The starting design is a 126-residue nanobody that sets all three of its binding loops against a transcriptional regulator from Alphaproteobacteria, whose sequence here may be a single domain. Every structure and outcome below is a computed prediction, and none has been measured in an experiment.

The target sequence is: MLSGIQIKMARSALDWSLKDLADACGLSEKTIRRLESERMIQSTTVKTLTLVKSTLEAAGIEFLGTPDDRPGIRIGRPSSKCE

The starting nanobody is: QVQLQESGGGLVMTGGSLRLSCAVSGRLSSGGAVAWFRQAPGKEREFVSGMALINGETYSADSVKDRFTISRDKTKNTVYLQMNSLKPEDTAVYYCAAARKFAAPTVYSPSAYDYWGQGTQVTVSS

Modelled complex:
Amino acid sequence: MLSGIQIKMARSALDWSLKDLADACGLSEKTIRRLESERMIQSTTVKTLTLVKSTLEAAGIEFLGTPDDRPGIRIGRPSSKCE
Amino acid sequence: QVQLQESGGGLVMTGGSLRLSCAVSGRLSSGGAVAWFRQAPGKEREFVSGMALINGETYSADSVKDRFTISRDKTKNTVYLQMNSLKPEDTAVYYCAAARKFAAPTVYSPSAYDYWGQGTQVTVSS
Repeated sequence: MLSGIQIKMARSALDWSLKDLADACGLSEKTIRRLESERMIQSTTVKTLTLVKSTLEAAGIEFLGTPDDRPGIRIGRPSSKCE
Repeated sequence: QVQLQESGGGLVMTGGSLRLSCAVSGRLSSGGAVAWFRQAPGKEREFVSGMALINGETYSADSVKDRFTISRDKTKNTVYLQMNSLKPEDTAVYYCAAARKFAAPTVYSPSAYDYWGQGTQVTVSS
């Protein structure tokens, strides 16, 4: 579970535009903007949130806390899922 | 917007060392990457070494990981490749590349890189 502010924190740390994150995820800028505006991201599909989360993790972001408990990020090791 | 120019190539004997430089003109995103690729005659361009700019973590091809080191001087906006214990098999044109967006799964792929230099020739003789 992520909050929109955590996504915005992550994107800002990477110095990525909305277009950069959208392109990396294969989503529209409108979708990213909507997700970033939500206090607690609630989606009828886990797929979209998982895609954004994994994209940011692959770029070196570690998500901390939950929307209701000290939501944050730190710079971690980039996630490497594929060979 | 971003321009890359390699220098430092040349002729060197087997076992020698060279340091390549890549001058970066323009601003690289902290979520971006820099890398070196090489292409020998008749071969495909291949990954040599790369760096995630957010934390400085480096990646190297197995064939060079104990001999070549990528580094960056942020103050001079310059990327380096230190090449030690050179072998004739290292003979190639070396390219500097940069990407706006880093992702660990794609760091090795030329298609992940948005900007490329013109290349510098490295020739290692017996």

Residues are numbered sequentially along each chain, without an antibody numbering scheme. In the binder's first loop, CDR1, R27 forms a salt bridge with target D15, while S29, S30 and G31 hydrogen-bond to the target's stretch from A13 to W16. In CDR2, I54 rests against target L14 and I75, and N55 meets target G76 and P78. In CDR3, R100 pairs with target D20, K101 lies across target W16, D20 and A24, and F102 and A104 cover a target patch formed by A58, A59 and P78. This design is the current lead when the trials begin.

What happens with S to R at position 30 in CDR1 and I to V at position 54 in CDR2? The pair is predicted to be harmless but no help, and the current lead stays. Binder S30 hydrogen-bonds to the backbone of target A13, whereas R30 leans on target L14 and bonds to target D15 through its own backbone. The smaller V54 keeps target I75 and trades L14 for P78, and binder K101 gains a salt bridge with target D20. These exchanges appear to balance out.

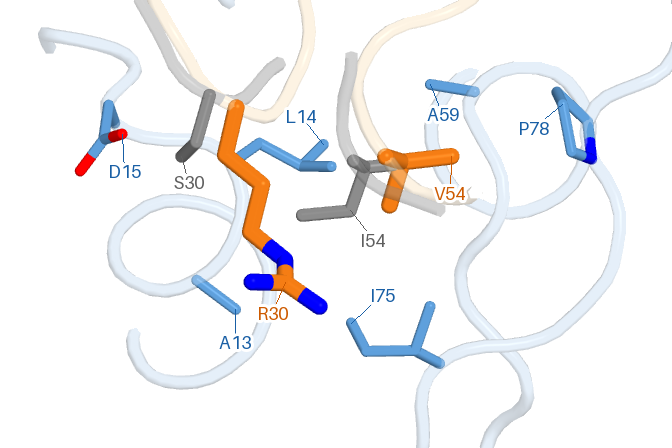
S to R at position 30 and I to V at position 54 near target A13, L14, D15, I75 and P78, with old side chains gray, new ones orange and target residues blue. Only one of the repeated predictions is pictured each time, with dashes for its possible hydrogen bonds; the text counts only contacts that most of the models share.

How does CDR3 respond to R to F at position 100 with F to W at position 102? This variant is expected to be a weaker binder and is set aside. Phenylalanine cannot reproduce the salt bridge from binder R100 to target D20, and tryptophan brings a larger ring to the spot against target A59 and P78. Lost charge or added bulk could be responsible, but the variant has no reliable placement to distinguish them.

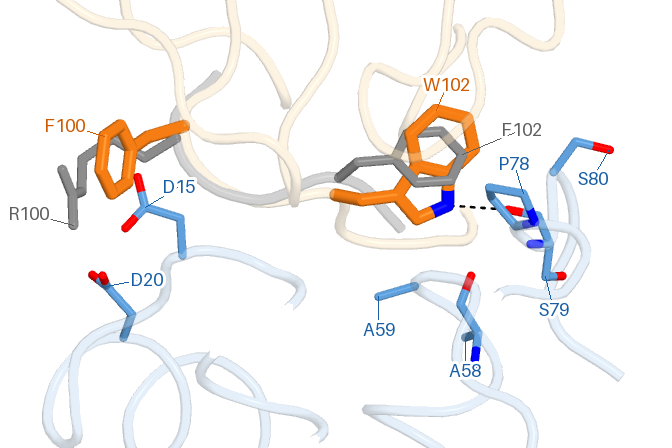
R to F at position 100 and F to W at position 102, with target D20, A58, A59 and P78.

What is the effect of A to R at position 52 in CDR2? The replacement is predicted to diminish binding and is dropped. Binder A52 has no consistent contact to lose, and the new complex is too uncertain to read, so contacts do not explain the result. A long, charged side chain may be a poor match for the nonpolar target residues nearby.

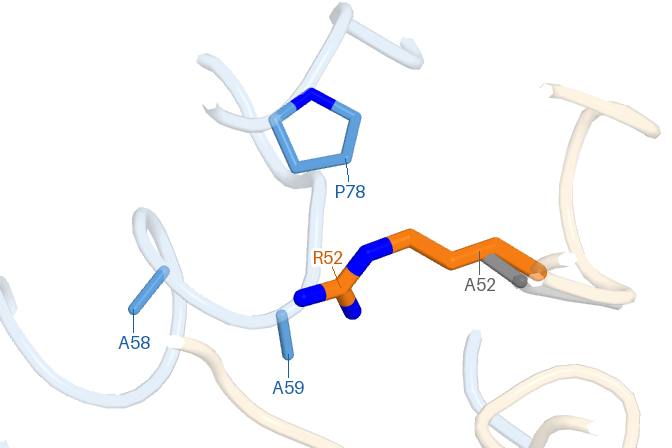
A to R at position 52, beside target A58, A59 and P78.

What follows from R to H at position 27 with S to M at position 29, both in CDR1? The variant scores below the current lead and is not kept. Histidine is shorter than arginine and mostly uncharged, making it an unlikely substitute in the salt bridge to target D15. Methionine lacks the hydroxyl with which binder S29 bonds to the backbone of target L14. Either loss could matter, and the new contacts cannot be modelled with confidence.

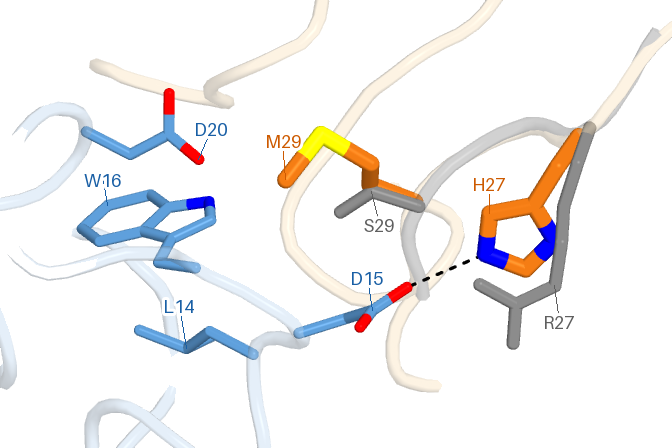
R to H at position 27 and S to M at position 29, with target L14, D15, W16 and D20.

What does S to M at position 29 do alone? It is predicted to be harmful, so the starting design remains the current lead. This trial shows that methionine is enough to cause a decline, and leaves the effect of binder H27 unsettled. No dependable structure emerges, but a small polar side chain probably fits against target L14 and D15 more easily than a long nonpolar one.

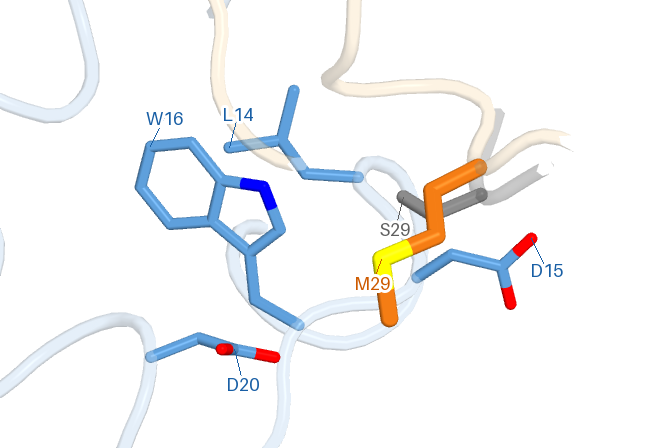
S to M at position 29, next to target L14, D15 and W16.

How do R to G at position 100 and K to D at position 101 affect the design? Together they are predicted to diminish binding sharply, and both are discarded. Glycine removes the CDR3 salt bridge to target D20. Aspartate replaces the long lysine lying over target W16, D20 and A24 with a short, negative side chain. Attraction to this acidic region plausibly turns into repulsion, although the variant's position on the target is uncertain.

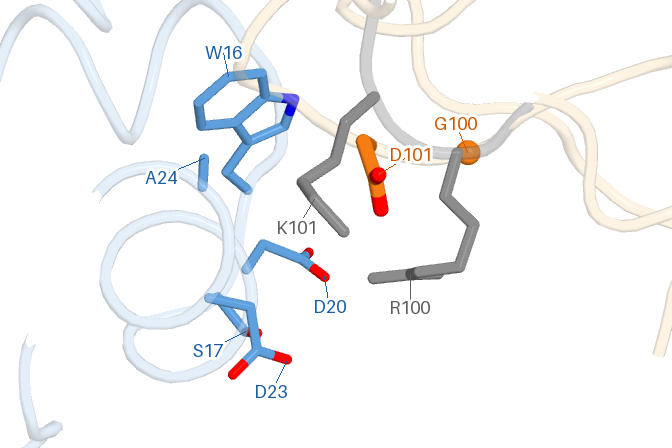
R to G at position 100 and K to D at position 101, laid onto the earlier design's pose near target W16, D20, D23 and A24.

What comes of A to M at position 52 in CDR2 with A to L at position 104 in CDR3? The pair is predicted to boost binding, and this variant becomes the current lead. Binder M52 reaches target A59, giving a previously idle position a nonpolar contact. L104 only grazes target A58, without alanine's backbone hydrogen bond to that residue or its contact with target P78. Binder S30 also loses its bond to target A13, and binder F102 leaves target A59. Greater nonpolar coverage may help, but the contacts do not clearly account for the gain, and neither replacement can be credited alone.

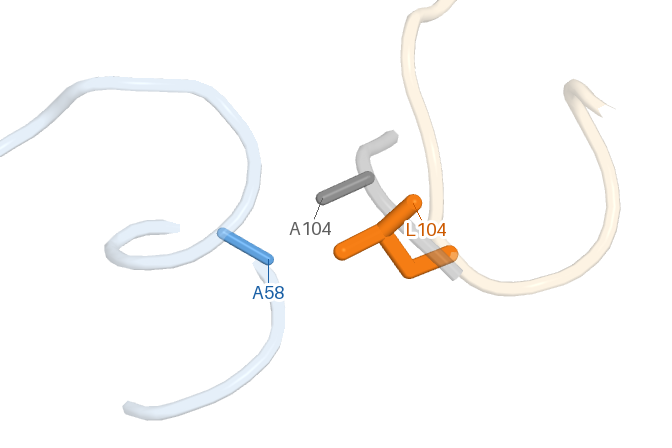
A to L at position 104 beside target A58, with the old binder laid onto the new pose.

What if S to T at position 29, S to A at position 30 and A to L at position 103 are made together? The result is expected to be a stronger binder, and all three are carried forward. In CDR1, T29 rests on target D15 in place of serine's bond to the target L14 backbone. A30 sits against target L14 and makes a backbone hydrogen bond to target D15, where serine has only glancing contact. In CDR3, L103 settles onto target A24, which alanine scarcely reaches. A closer fit in both loops is a reasonable explanation, though the share of each replacement is unknown.

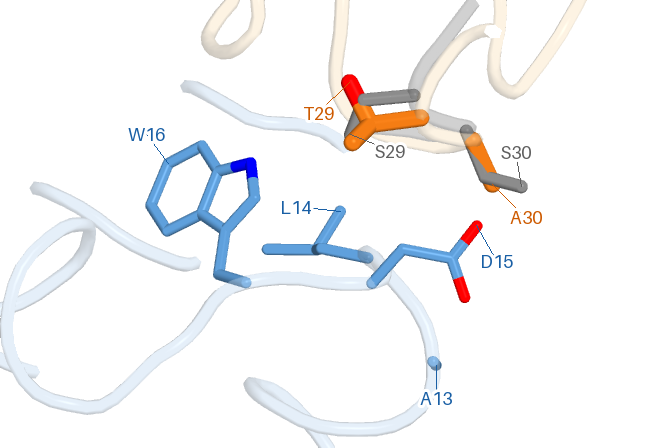
S to T at position 29 and S to A at position 30, with target A13, L14, D15 and W16.

How does the design fare with L to S at position 28 and L to I at position 103? It scores about level with the current lead, which is retained. Binder position 28 in CDR1 merely brushes target D15 with either side chain. In CDR3, I103 contacts target W16 and A58 instead of A24, while binder R100 loses a backbone hydrogen bond that it makes to target W16 in the current lead. Position 103 seems able to seat a branched nonpolar side chain in more than one way.

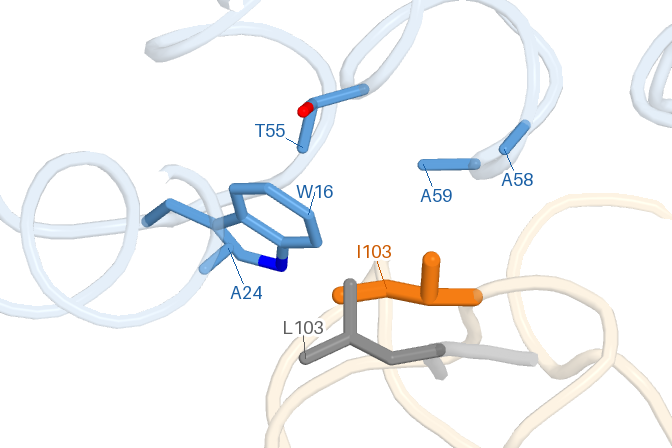
L to I at position 103, among target W16, A24, T55, A58 and A59.

What does G to E at position 56 in CDR2 do? It is predicted to be neutral and is not adopted. Neither residue holds a lasting contact with the target, so the added charge probably faces solvent.

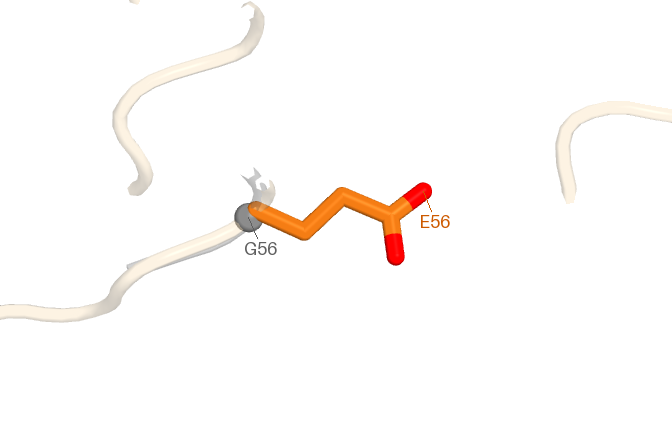
G to E at position 56, with no target residue close enough to be drawn.

What happens when G to F at position 31 accompanies M to I at position 52? The variant scores far below the current lead and is rejected. Binder G31 brings the CDR1 backbone close enough to hydrogen-bond with target L14 and W16, and a large ring may prevent that approach. In CDR2, isoleucine branches near the backbone and may not reach target A59 as methionine does. Both explanations remain tentative, since the replacements come together and yield no trustworthy bound structure.

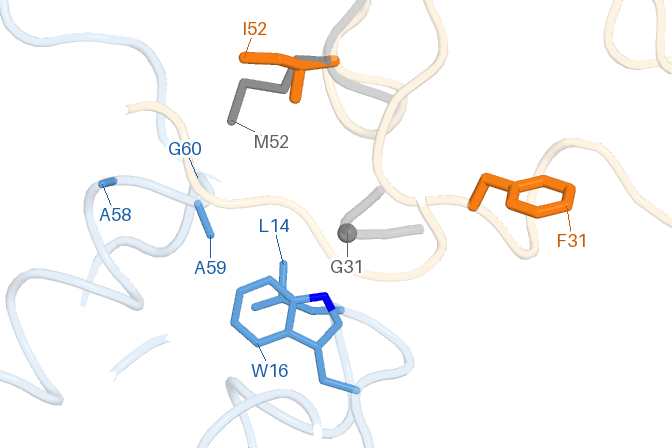
G to F at position 31 and M to I at position 52, laid onto the earlier design's pose near target L14, W16 and A59.

How does A to N at position 30 in CDR1 compare? Predicted binding is essentially unchanged, so alanine stays. Binder N30 keeps alanine's contacts, adds hydrogen bonds to target D15 and the backbone of target A13, and lies against D15 as well. Meanwhile, binder G31 loses its backbone bond to target W16. That loss, or the cost of stripping water from a polar side chain, may offset the new bonds.

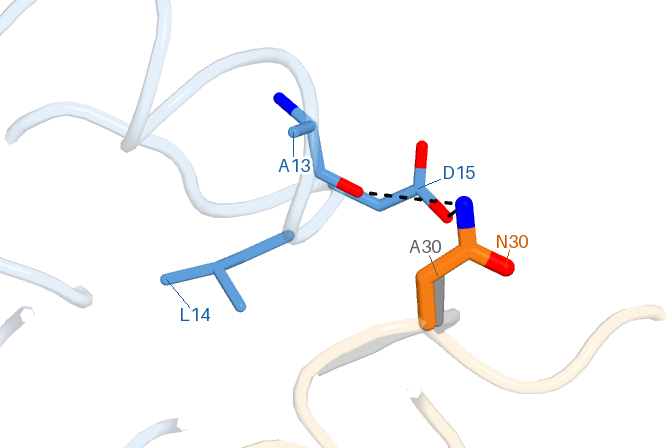
A to N at position 30, with target A13, L14 and D15.

What is the result of K to G at position 101 in CDR3? The design is expected to be a much weaker binder, and lysine is retained. In the current lead, K101 stretches over target W16, D20 and A24 and forms a salt bridge with D20. Glycine offers neither the hydrocarbon stem nor the charged tip, and it may also loosen the loop. The variant cannot be placed reliably on the target.

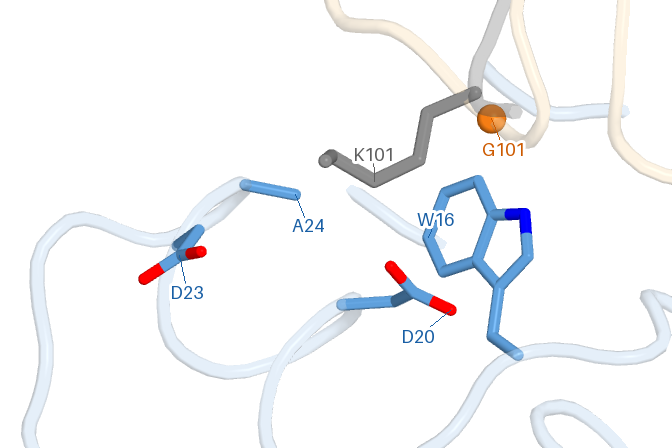
K to G at position 101, laid onto the earlier design's pose by target W16, D20, D23 and A24.

And what about K to N at position 101? This replacement is also predicted to be very harmful and is dropped. Its binding arrangement is unresolved, but asparagine lacks glycine's flexibility, so a looser loop is unlikely to be the whole story. Glycine, asparagine and the earlier aspartate all lack lysine's length and positive charge, which suggests that the target surface around W16 and D20 calls for one or both.

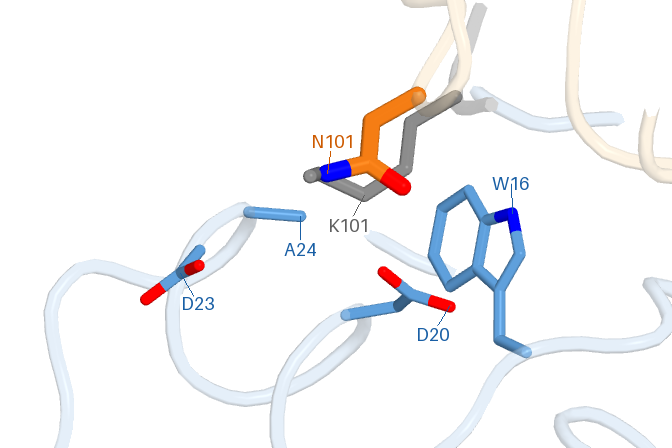
K to N at position 101, with target W16, D20, D23 and A24.

Where does N to R at position 55 with R to A at position 100 leave the design? The pair is predicted to diminish binding greatly, and the current lead stands. In that lead, N55 of CDR2 only skims target G76 and P78, while R100 of CDR3 makes a salt bridge with target D20 and a backbone bond to target W16. The variant gives no credible complex to inspect. Losing the salt bridge would fit the other declines involving binder position 100, but the bulky R55 could also contribute.

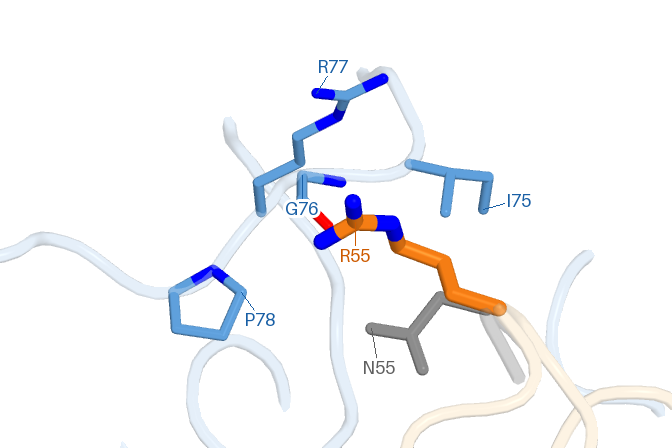
N to R at position 55, laid onto the earlier design's pose near target I75, G76, R77 and P78.

What does Y to R at position 108 in CDR3 bring? It is predicted to be helpful, and the variant becomes the current lead. Neither tyrosine nor arginine steadily touches the target, so direct contact does not explain the gain. Elsewhere, binder F102 gains contact with target A59 and P78, and binder L103 with target A58. Binder A30 gives up its contacts with target L14 and D15, and binder M52 leaves target A59. The replacement may act indirectly, by altering how CDR3 sits.

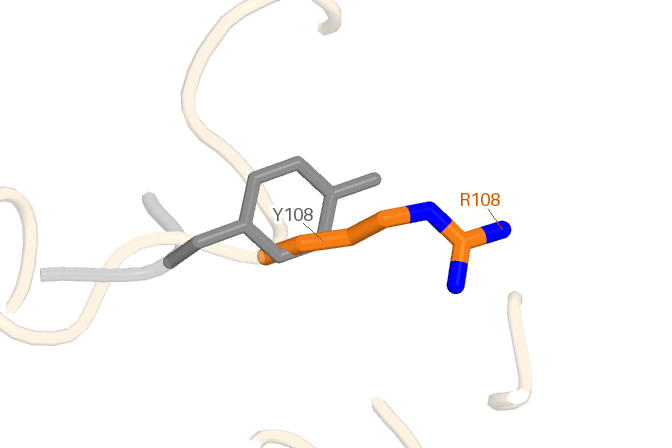
Y to R at position 108, with no target residue near enough to be shown.

This last variant is the best overall, with a confidently modelled interface and predicted binding far above that of the start. It carries S to T at position 29, S to A at position 30, A to M at position 52, A to L at positions 103 and 104, and Y to R at position 108.

Its sequence is: QVQLQESGGGLVMTGGSLRLSCAVSGRLTAGGAVAWFRQAPGKEREFVSGMMLINGETYSADSVKDRFTISRDKTKNTVYLQMNSLKPEDTAVYYCAAARKFLLPTVRSPSAYDYWGQGTQVTVSS

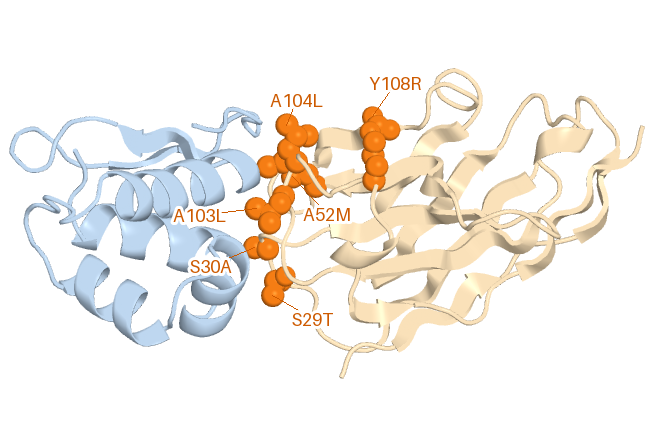
The whole final complex, with the target pale blue, the binder pale orange and the side chains that differ from the start as orange spheres.

The predictions favor a binder that meets this target's acidic residues with long, positive side chains. Binder K101, lying over target W16, D20 and A24, has the clearest support. Binder R100 pairs with target D20 and binder R27 with target D15, and both look worth keeping, although neither is replaced alone. In CDR1, the favored pattern is a small side chain such as serine or threonine at position 29 and glycine at position 31, whose backbone bonds to target L14 and W16. Binder positions 28, 30 and 56 appear more tolerant.

The predictions also favor nonpolar cover for target A58, A59, I75 and P78, supplied by binder M52, I54, F102, L103 and L104. In the final complex, binder L104 adds a backbone hydrogen bond to target A58, and binder E57 forms a salt bridge with target R77. Arginine is preferred to tyrosine at binder position 108, outside the direct contacts. The choices predicted to weaken binding are short residues at position 101, methionine at position 29 and arginine at position 52, along with, on the evidence of paired replacements only, a bulky ring at position 31 or the loss of arginine at position 100.